A nanobody against a Caldilineaceae helix-turn-helix transcriptional regulator

The starting design was a 126-residue nanobody that met the regulator mainly through its CDR2 and CDR3 loops. All complexes here were modelled, so every binding outcome is a prediction rather than a measurement. Numbering is sequential along each chain.

Target: MVAEPEMLEDIRDYDDARQRLAAGEEVVPSQVVYAILDGENPLRVWREHRHLTQQELADRAGISKPYLSQLEAGKRTGTTDVLARLAETLNLTIDDIVR

Starting design: QVQLQESGGGLVQAGGSLRLSCAASERDDSIEAVGWFRQGPGKEREFAAAIGWSRPFKYYADSVKGRFTISRDNDKNTVYLQMNSLKPDDTAVYYCAASLSGTILDVISPSGYNYWGQGTQVTVSS

Here is the predicted structure of the unmutated complex.
Amino acid sequence: MVAEPEMLEDIRDYDDARQRLAAGEEVVPSQVVYAILDGENPLRVWREHRHLTQQELADRAGISKPYLSQLEAGKRTGTTDVLARLAETLNLTIDDIVR
Amino acid sequence: QVQLQESGGGLVQAGGSLRLSCAASERDDSIEAVGWFRQGPGKEREFAAAIGWSRPFKYYADSVKGRFTISRDNDKNTVYLQMNSLKPDDTAVYYCAASLSGTILDVISPSGYNYWGQGTQVTVSS
């Protein structure tokens, strides 16, 4: 099956956004803000905006996927150290990913 | 106490450009974001754009996205709002404000800001 052009553009858009984040420059899309205002979990919203699966984020932050799933569902709060690693992985601050 | 001063307002024809500046009276390392708000005649103060400090994000209201650009100098003492393709509906008093919180939810609301400038008038004629 040949990959759709939209999929290739999505992958390139993600890489471009990561480079701008590394350079300290990001324009936040309205979709992210609207999702958070609608009550979606900020950690999940930002992870999805970075095009990361739960497994990929959990691996990079040094936590288990089930633990990340509980954090995104609001069933656990997370320690400051865990939240800091998640925020750093997403190139955000802790305040961006908590309610 | 930090004081903010806007400058750069004025009268401009539709389609024109203006650059607003927001200068802080002193450094305040507790400031996490600066935003621009505007208030048109008989309207409530509305969010226009914000820029963060600890994570240098930028966020724009949909009404100005693509036409306005927020930026800051390397010293973080001055924030700018470049306003291009101005329309009569952009006529307002523009206020800069500084927030001790850099979260998205706080920076889009006037209640998320701790310090306010006195405002600068922008008038866009047809």

CDR2 lay along a target loop, making backbone hydrogen bonds with E26 and V28. CDR3 rested against the target's helical residues V33, I36, L37 and D95, and the binder's framework residue D62 hydrogen-bonded to target S30 and Y34. Every swap was made in the binder, on the best version so far, called the working design.

The first design was R55G+Y59A, in CDR2. R55 had formed salt bridges with target E26 and D96 and touched L92, while Y59 had covered V28 and V33. The pair was expected to be a weaker binder, and no reliable pose emerged. Losing either the charge pairing or the aromatic cover could have been responsible.

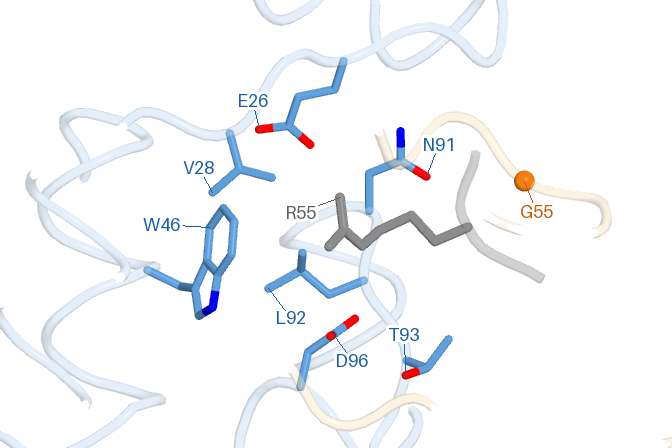
R55G laid onto the earlier pose, with the old side chain gray, the new residue orange and target residues, including E26, L92 and D96, blue. The close-ups each come from a single predicted structure, whose polar contacts are dashed; a bond that most other predictions lack is treated as absent in the text.

K58Q changed a CDR2 lysine that lay against target V27 and bonded through its backbone to E26 and V28. The prediction was a weaker binder, with uncertain placement. Glutamine's polar amide may have suited V27 less than lysine's long hydrocarbon stem.

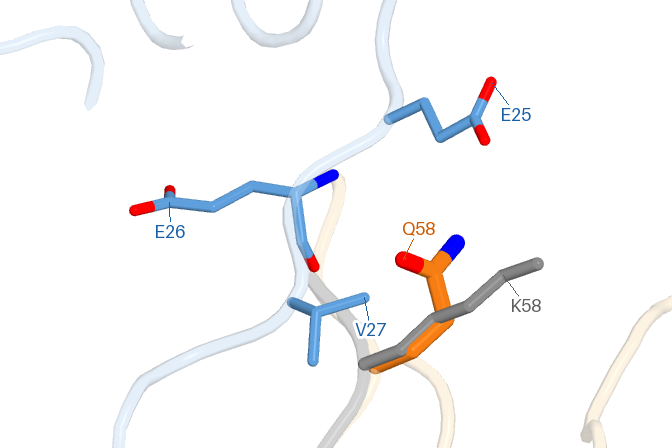
K58Q laid onto the earlier pose, beside target E25, E26 and V27.

In CDR3, G102L replaced a glycine that only grazed target D96. This design was expected to bind more weakly and could not be placed reliably. A bulky, oily side chain may have fitted poorly beside that aspartate.

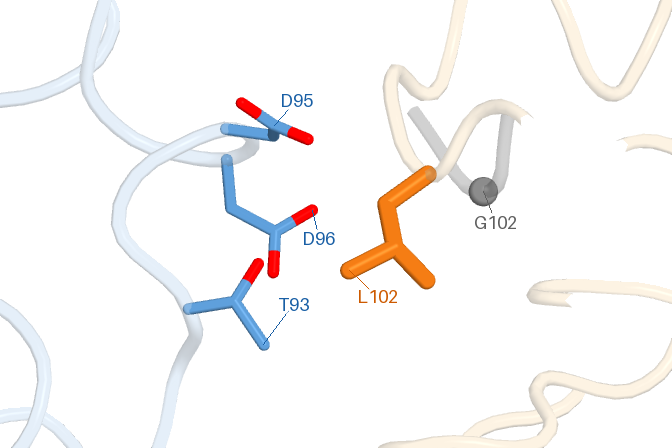
G102L with target T93, D95 and D96.

R55F+P56I+Y59N altered the salt-bridging arginine, the tyrosine over target V28 and V33, and a proline that touched G24 and made a backbone bond to E26. A weaker binder was predicted, with no dependable pose. The lost charge and lost tyrosine ring were both plausible causes, but the swaps could not be separated.

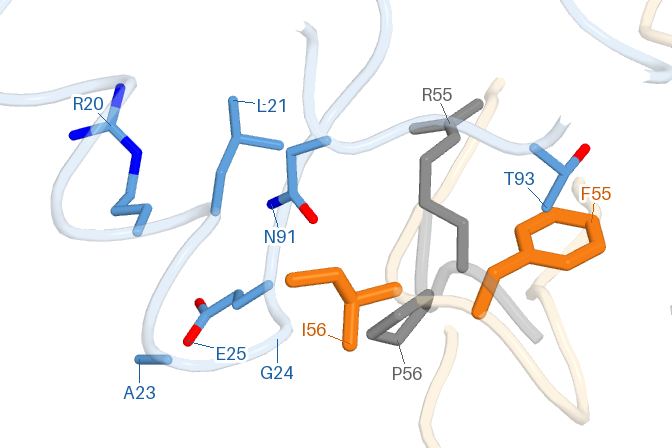
R55F and P56I laid onto the earlier pose, near target G24, E25, N91 and T93.

Y59E+G102A again changed the tyrosine on target V28 and V33, together with the glycine near D96. It was expected to be a weaker binder, and its position was unresolved. A charge against two valines would plausibly be costly, though alanine may also have crowded position 102. The starting design remained the working design.

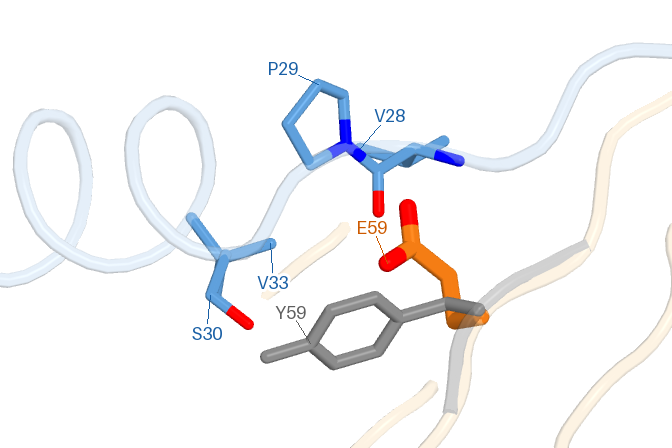
Y59E laid onto the earlier pose, with target V28, P29, S30 and V33.

Next came I51Y+P56G+K58L, all in CDR2. I51 had no lasting target contact, P56 touched G24, and K58 lay against V27. The combination was expected to be a stronger binder and became the working design. Y51 touched and hydrogen-bonded to target E25, L58 spanned E25 and V27, and the backbone bonds to E26 and V28 survived. Engaging E25 probably helped, although no single swap could claim the gain.

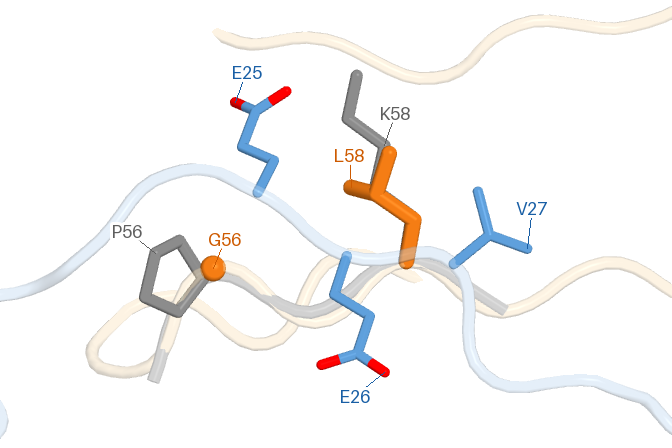
K58L and P56G beside target E25, E26 and V27, with the old binder laid onto the new pose.

F57Y added a hydroxyl to a CDR2 ring that now touched target E26, V28 and D96. The models pointed to a weaker binder and gave no trustworthy pose. The hydroxyl may have lacked room or a partner where the ring tucked in.

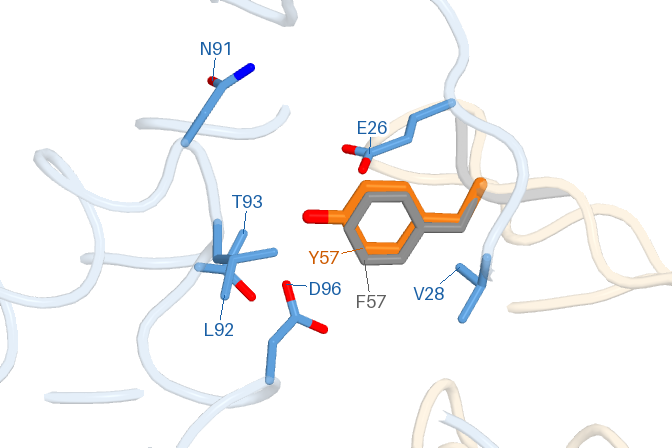
F57Y laid onto the earlier pose, among target E26, V28, L92 and D96.

L58I moved the branch point of the leucine lying across target E25 and V27. Predicted binding stayed about the same, and leucine was retained. Isoleucine kept those contacts and the backbone bonds, suggesting that either shape served.

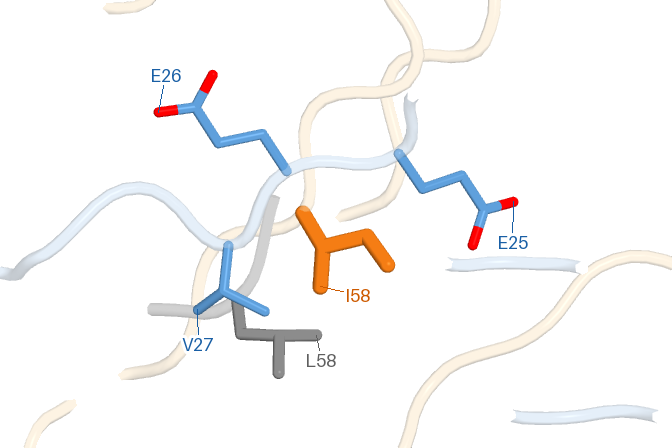
L58I against target E25, E26 and V27.

R55I replaced the arginine, which in the working design hydrogen-bonded to target T93 and formed a salt bridge with D95. The result was expected to be a far weaker binder, without a reliable pose. This isolated swap suggested that arginine's reach and polar tip mattered, consistent with the earlier glycine and phenylalanine designs.

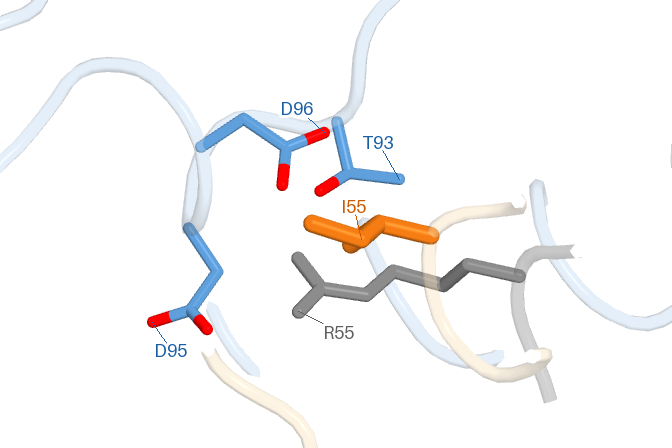
R55I laid onto the earlier pose, near target T93, D95 and D96.

L105R put a charge in CDR3 where leucine had rested on target I36 and L37. It was predicted to be a stronger binder and was carried forward. Arginine kept the L37 contact but lost I36, which did not explain the gain. Its stem may have covered L37 while its tip stayed in water.

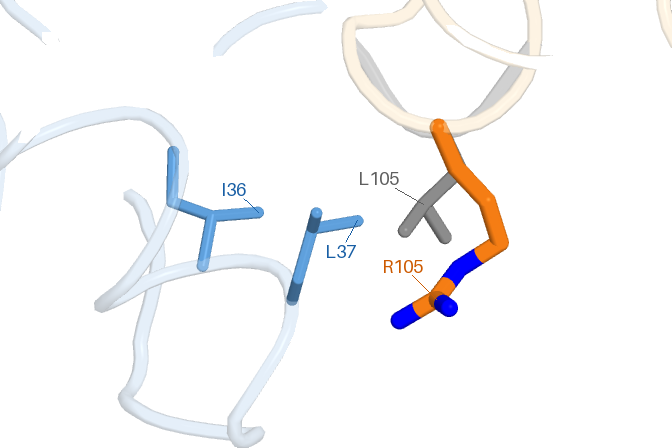
L105R beside target I36 and L37, with the old binder laid onto the new pose.

Y51E+L58V changed the tyrosine bonded to target E25 and the leucine along E25, E26 and V27. The expectation was a weaker binder. Valine kept the backbone bonds and touched E25 and V27, while E51 brought a negative charge close to E25. Repulsion was a likely cause, though the shorter valine may have contributed.

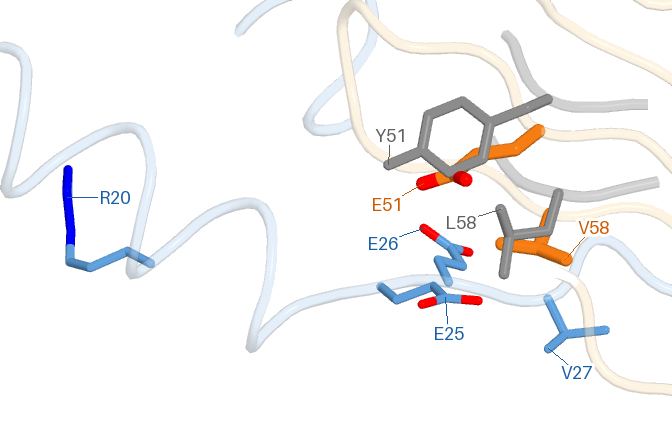
L58V and Y51E with target R20, E25, E26 and V27.

R105G removed the side chain resting on target L37. A much weaker binder was predicted, and the models did not settle on a pose. Both leucine and arginine had covered L37, so leaving it bare, or loosening CDR3, could account for the drop.

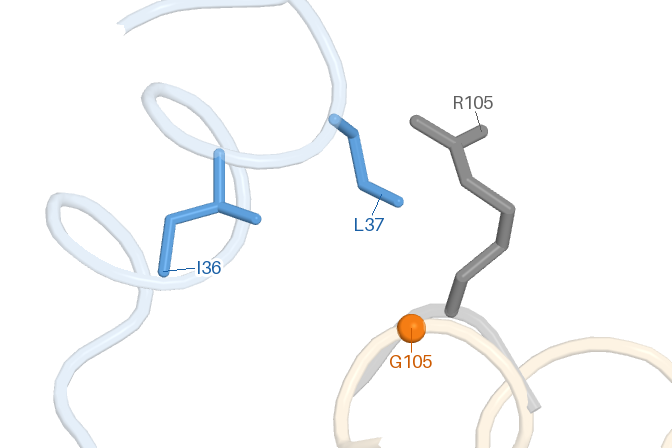
R105G laid onto the earlier pose, near target I36 and L37.

F57M+I104F changed both loops. F57 now touched target E26, V28, W46 and L92, and I104 touched V33. This design was expected to be a far weaker binder. Methionine retained only V28, and F104 met I36 and L37 instead of V33. Either the thinner contact at 57 or the relocated contact at 104 might have been to blame.

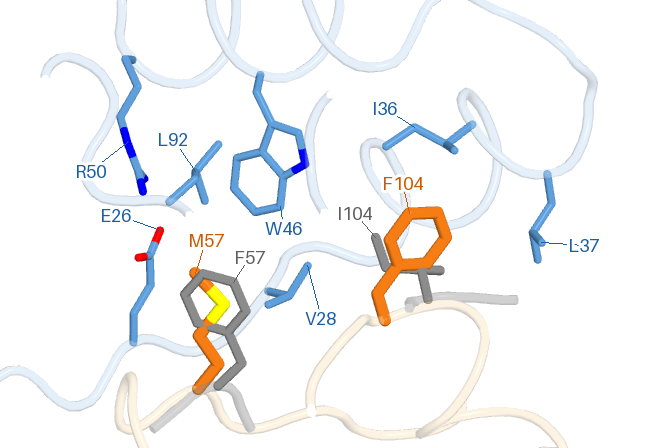
F57M and I104F among target E26, V28, I36, L37, W46 and L92.

W53L replaced a CDR2 tryptophan with no consistent target contact. It was expected to be a stronger binder and became the working design. Leucine made no lasting contact either, so the interface offered no explanation, though an effect on loop shape was possible.

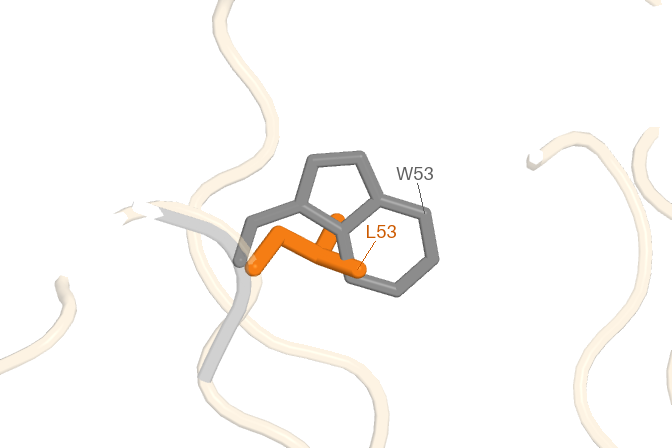
W53L, with no target residue close enough to be drawn.

In G56A+F57L, the glycine had offered only its backbone bond to target E26, while the ring had touched E26, V28, W46 and L92. The prediction was a stronger binder, and both swaps were kept. A56 added contact with E25, and L57 held all the ring's partners except W46. Elsewhere, binder R55 traded a hydrogen bond to the backbone of N91 for one to that of L92, and G102 gained a backbone hydrogen bond to D95. Binder E32 also came near the like charge of D95. The pair may have seated the loops more snugly, but neither swap was tested alone.

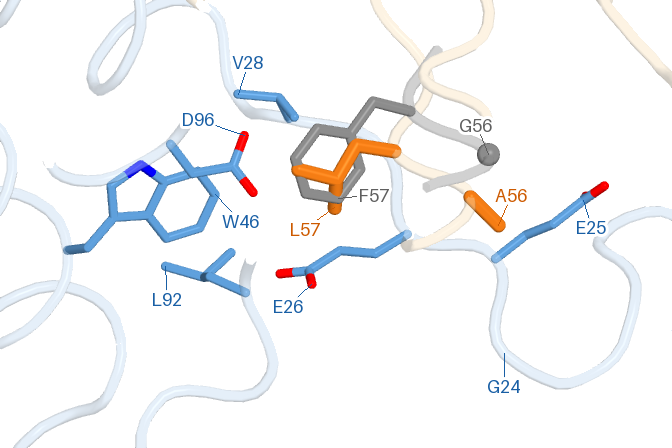
F57L and G56A with target E25, E26, V28, W46 and L92.

G52K placed a lysine at a CDR2 position with no regular target contact. Expected binding was essentially unchanged, so glycine stayed. K52 hydrogen-bonded to target T93 and formed a salt bridge with D96, and binder Y59 regained contact with V33. The cost of pulling charged groups from water may have offset these additions.

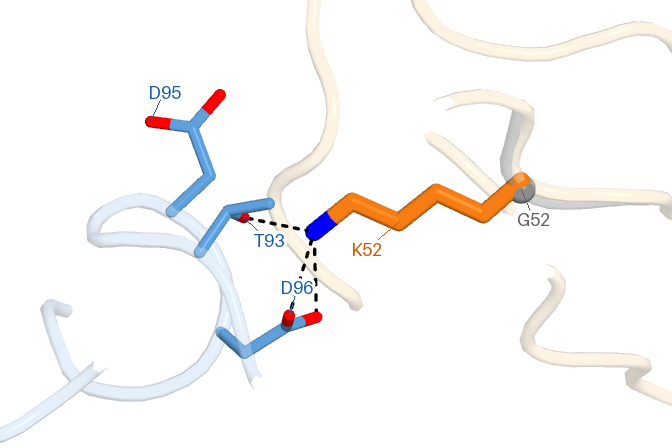
G52K near target T93, D95 and D96.

The best design overall carried I51Y+W53L+P56A+F57L+K58L+L105R. It was expected to be a far stronger binder than the start, and its interface was modelled with confidence.

Final design: QVQLQESGGGLVQAGGSLRLSCAASERDDSIEAVGWFRQGPGKEREFAAAYGLSRALLYYADSVKGRFTISRDNDKNTVYLQMNSLKPDDTAVYYCAASLSGTIRDVISPSGYNYWGQGTQVTVSS

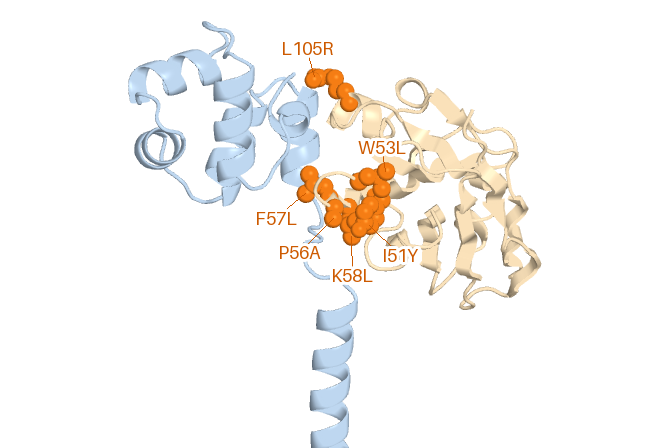
The whole final complex, with the target pale blue, the binder pale orange and side chains that differ from the start as orange spheres.

Taken together, the predictions favored a CDR2 whose backbone at 56 and 58 paired with target E26 and V28. Around that pairing they favored tyrosine at 51 for E25, a small residue at 56, leucine at 57 against V28 and L92, leucine or isoleucine at 58 over V27, and tyrosine at 59 on V28. Arginine was preferred at 55, ending up against target N91, L92 and T93, and leucine was preferred to tryptophan at 53. In CDR3, the favored arrangement was glycine at 102 beside D95, isoleucine at 104 on V33, and arginine at 105 covering L37, where it also came to bond to the target backbone. Framework Y60, D62 and K65 and CDR3's T103 and I108 made contacts too, but were never varied.

The predictions argued most clearly against isoleucine at 55 and glycine at 105, and also against tyrosine at 57, glutamine at 58 and leucine at 102. Evidence against an acid facing E25, replacing Y59 or enlarging I104 came only from combined swaps. An extra salt bridge to D96 brought no predicted benefit.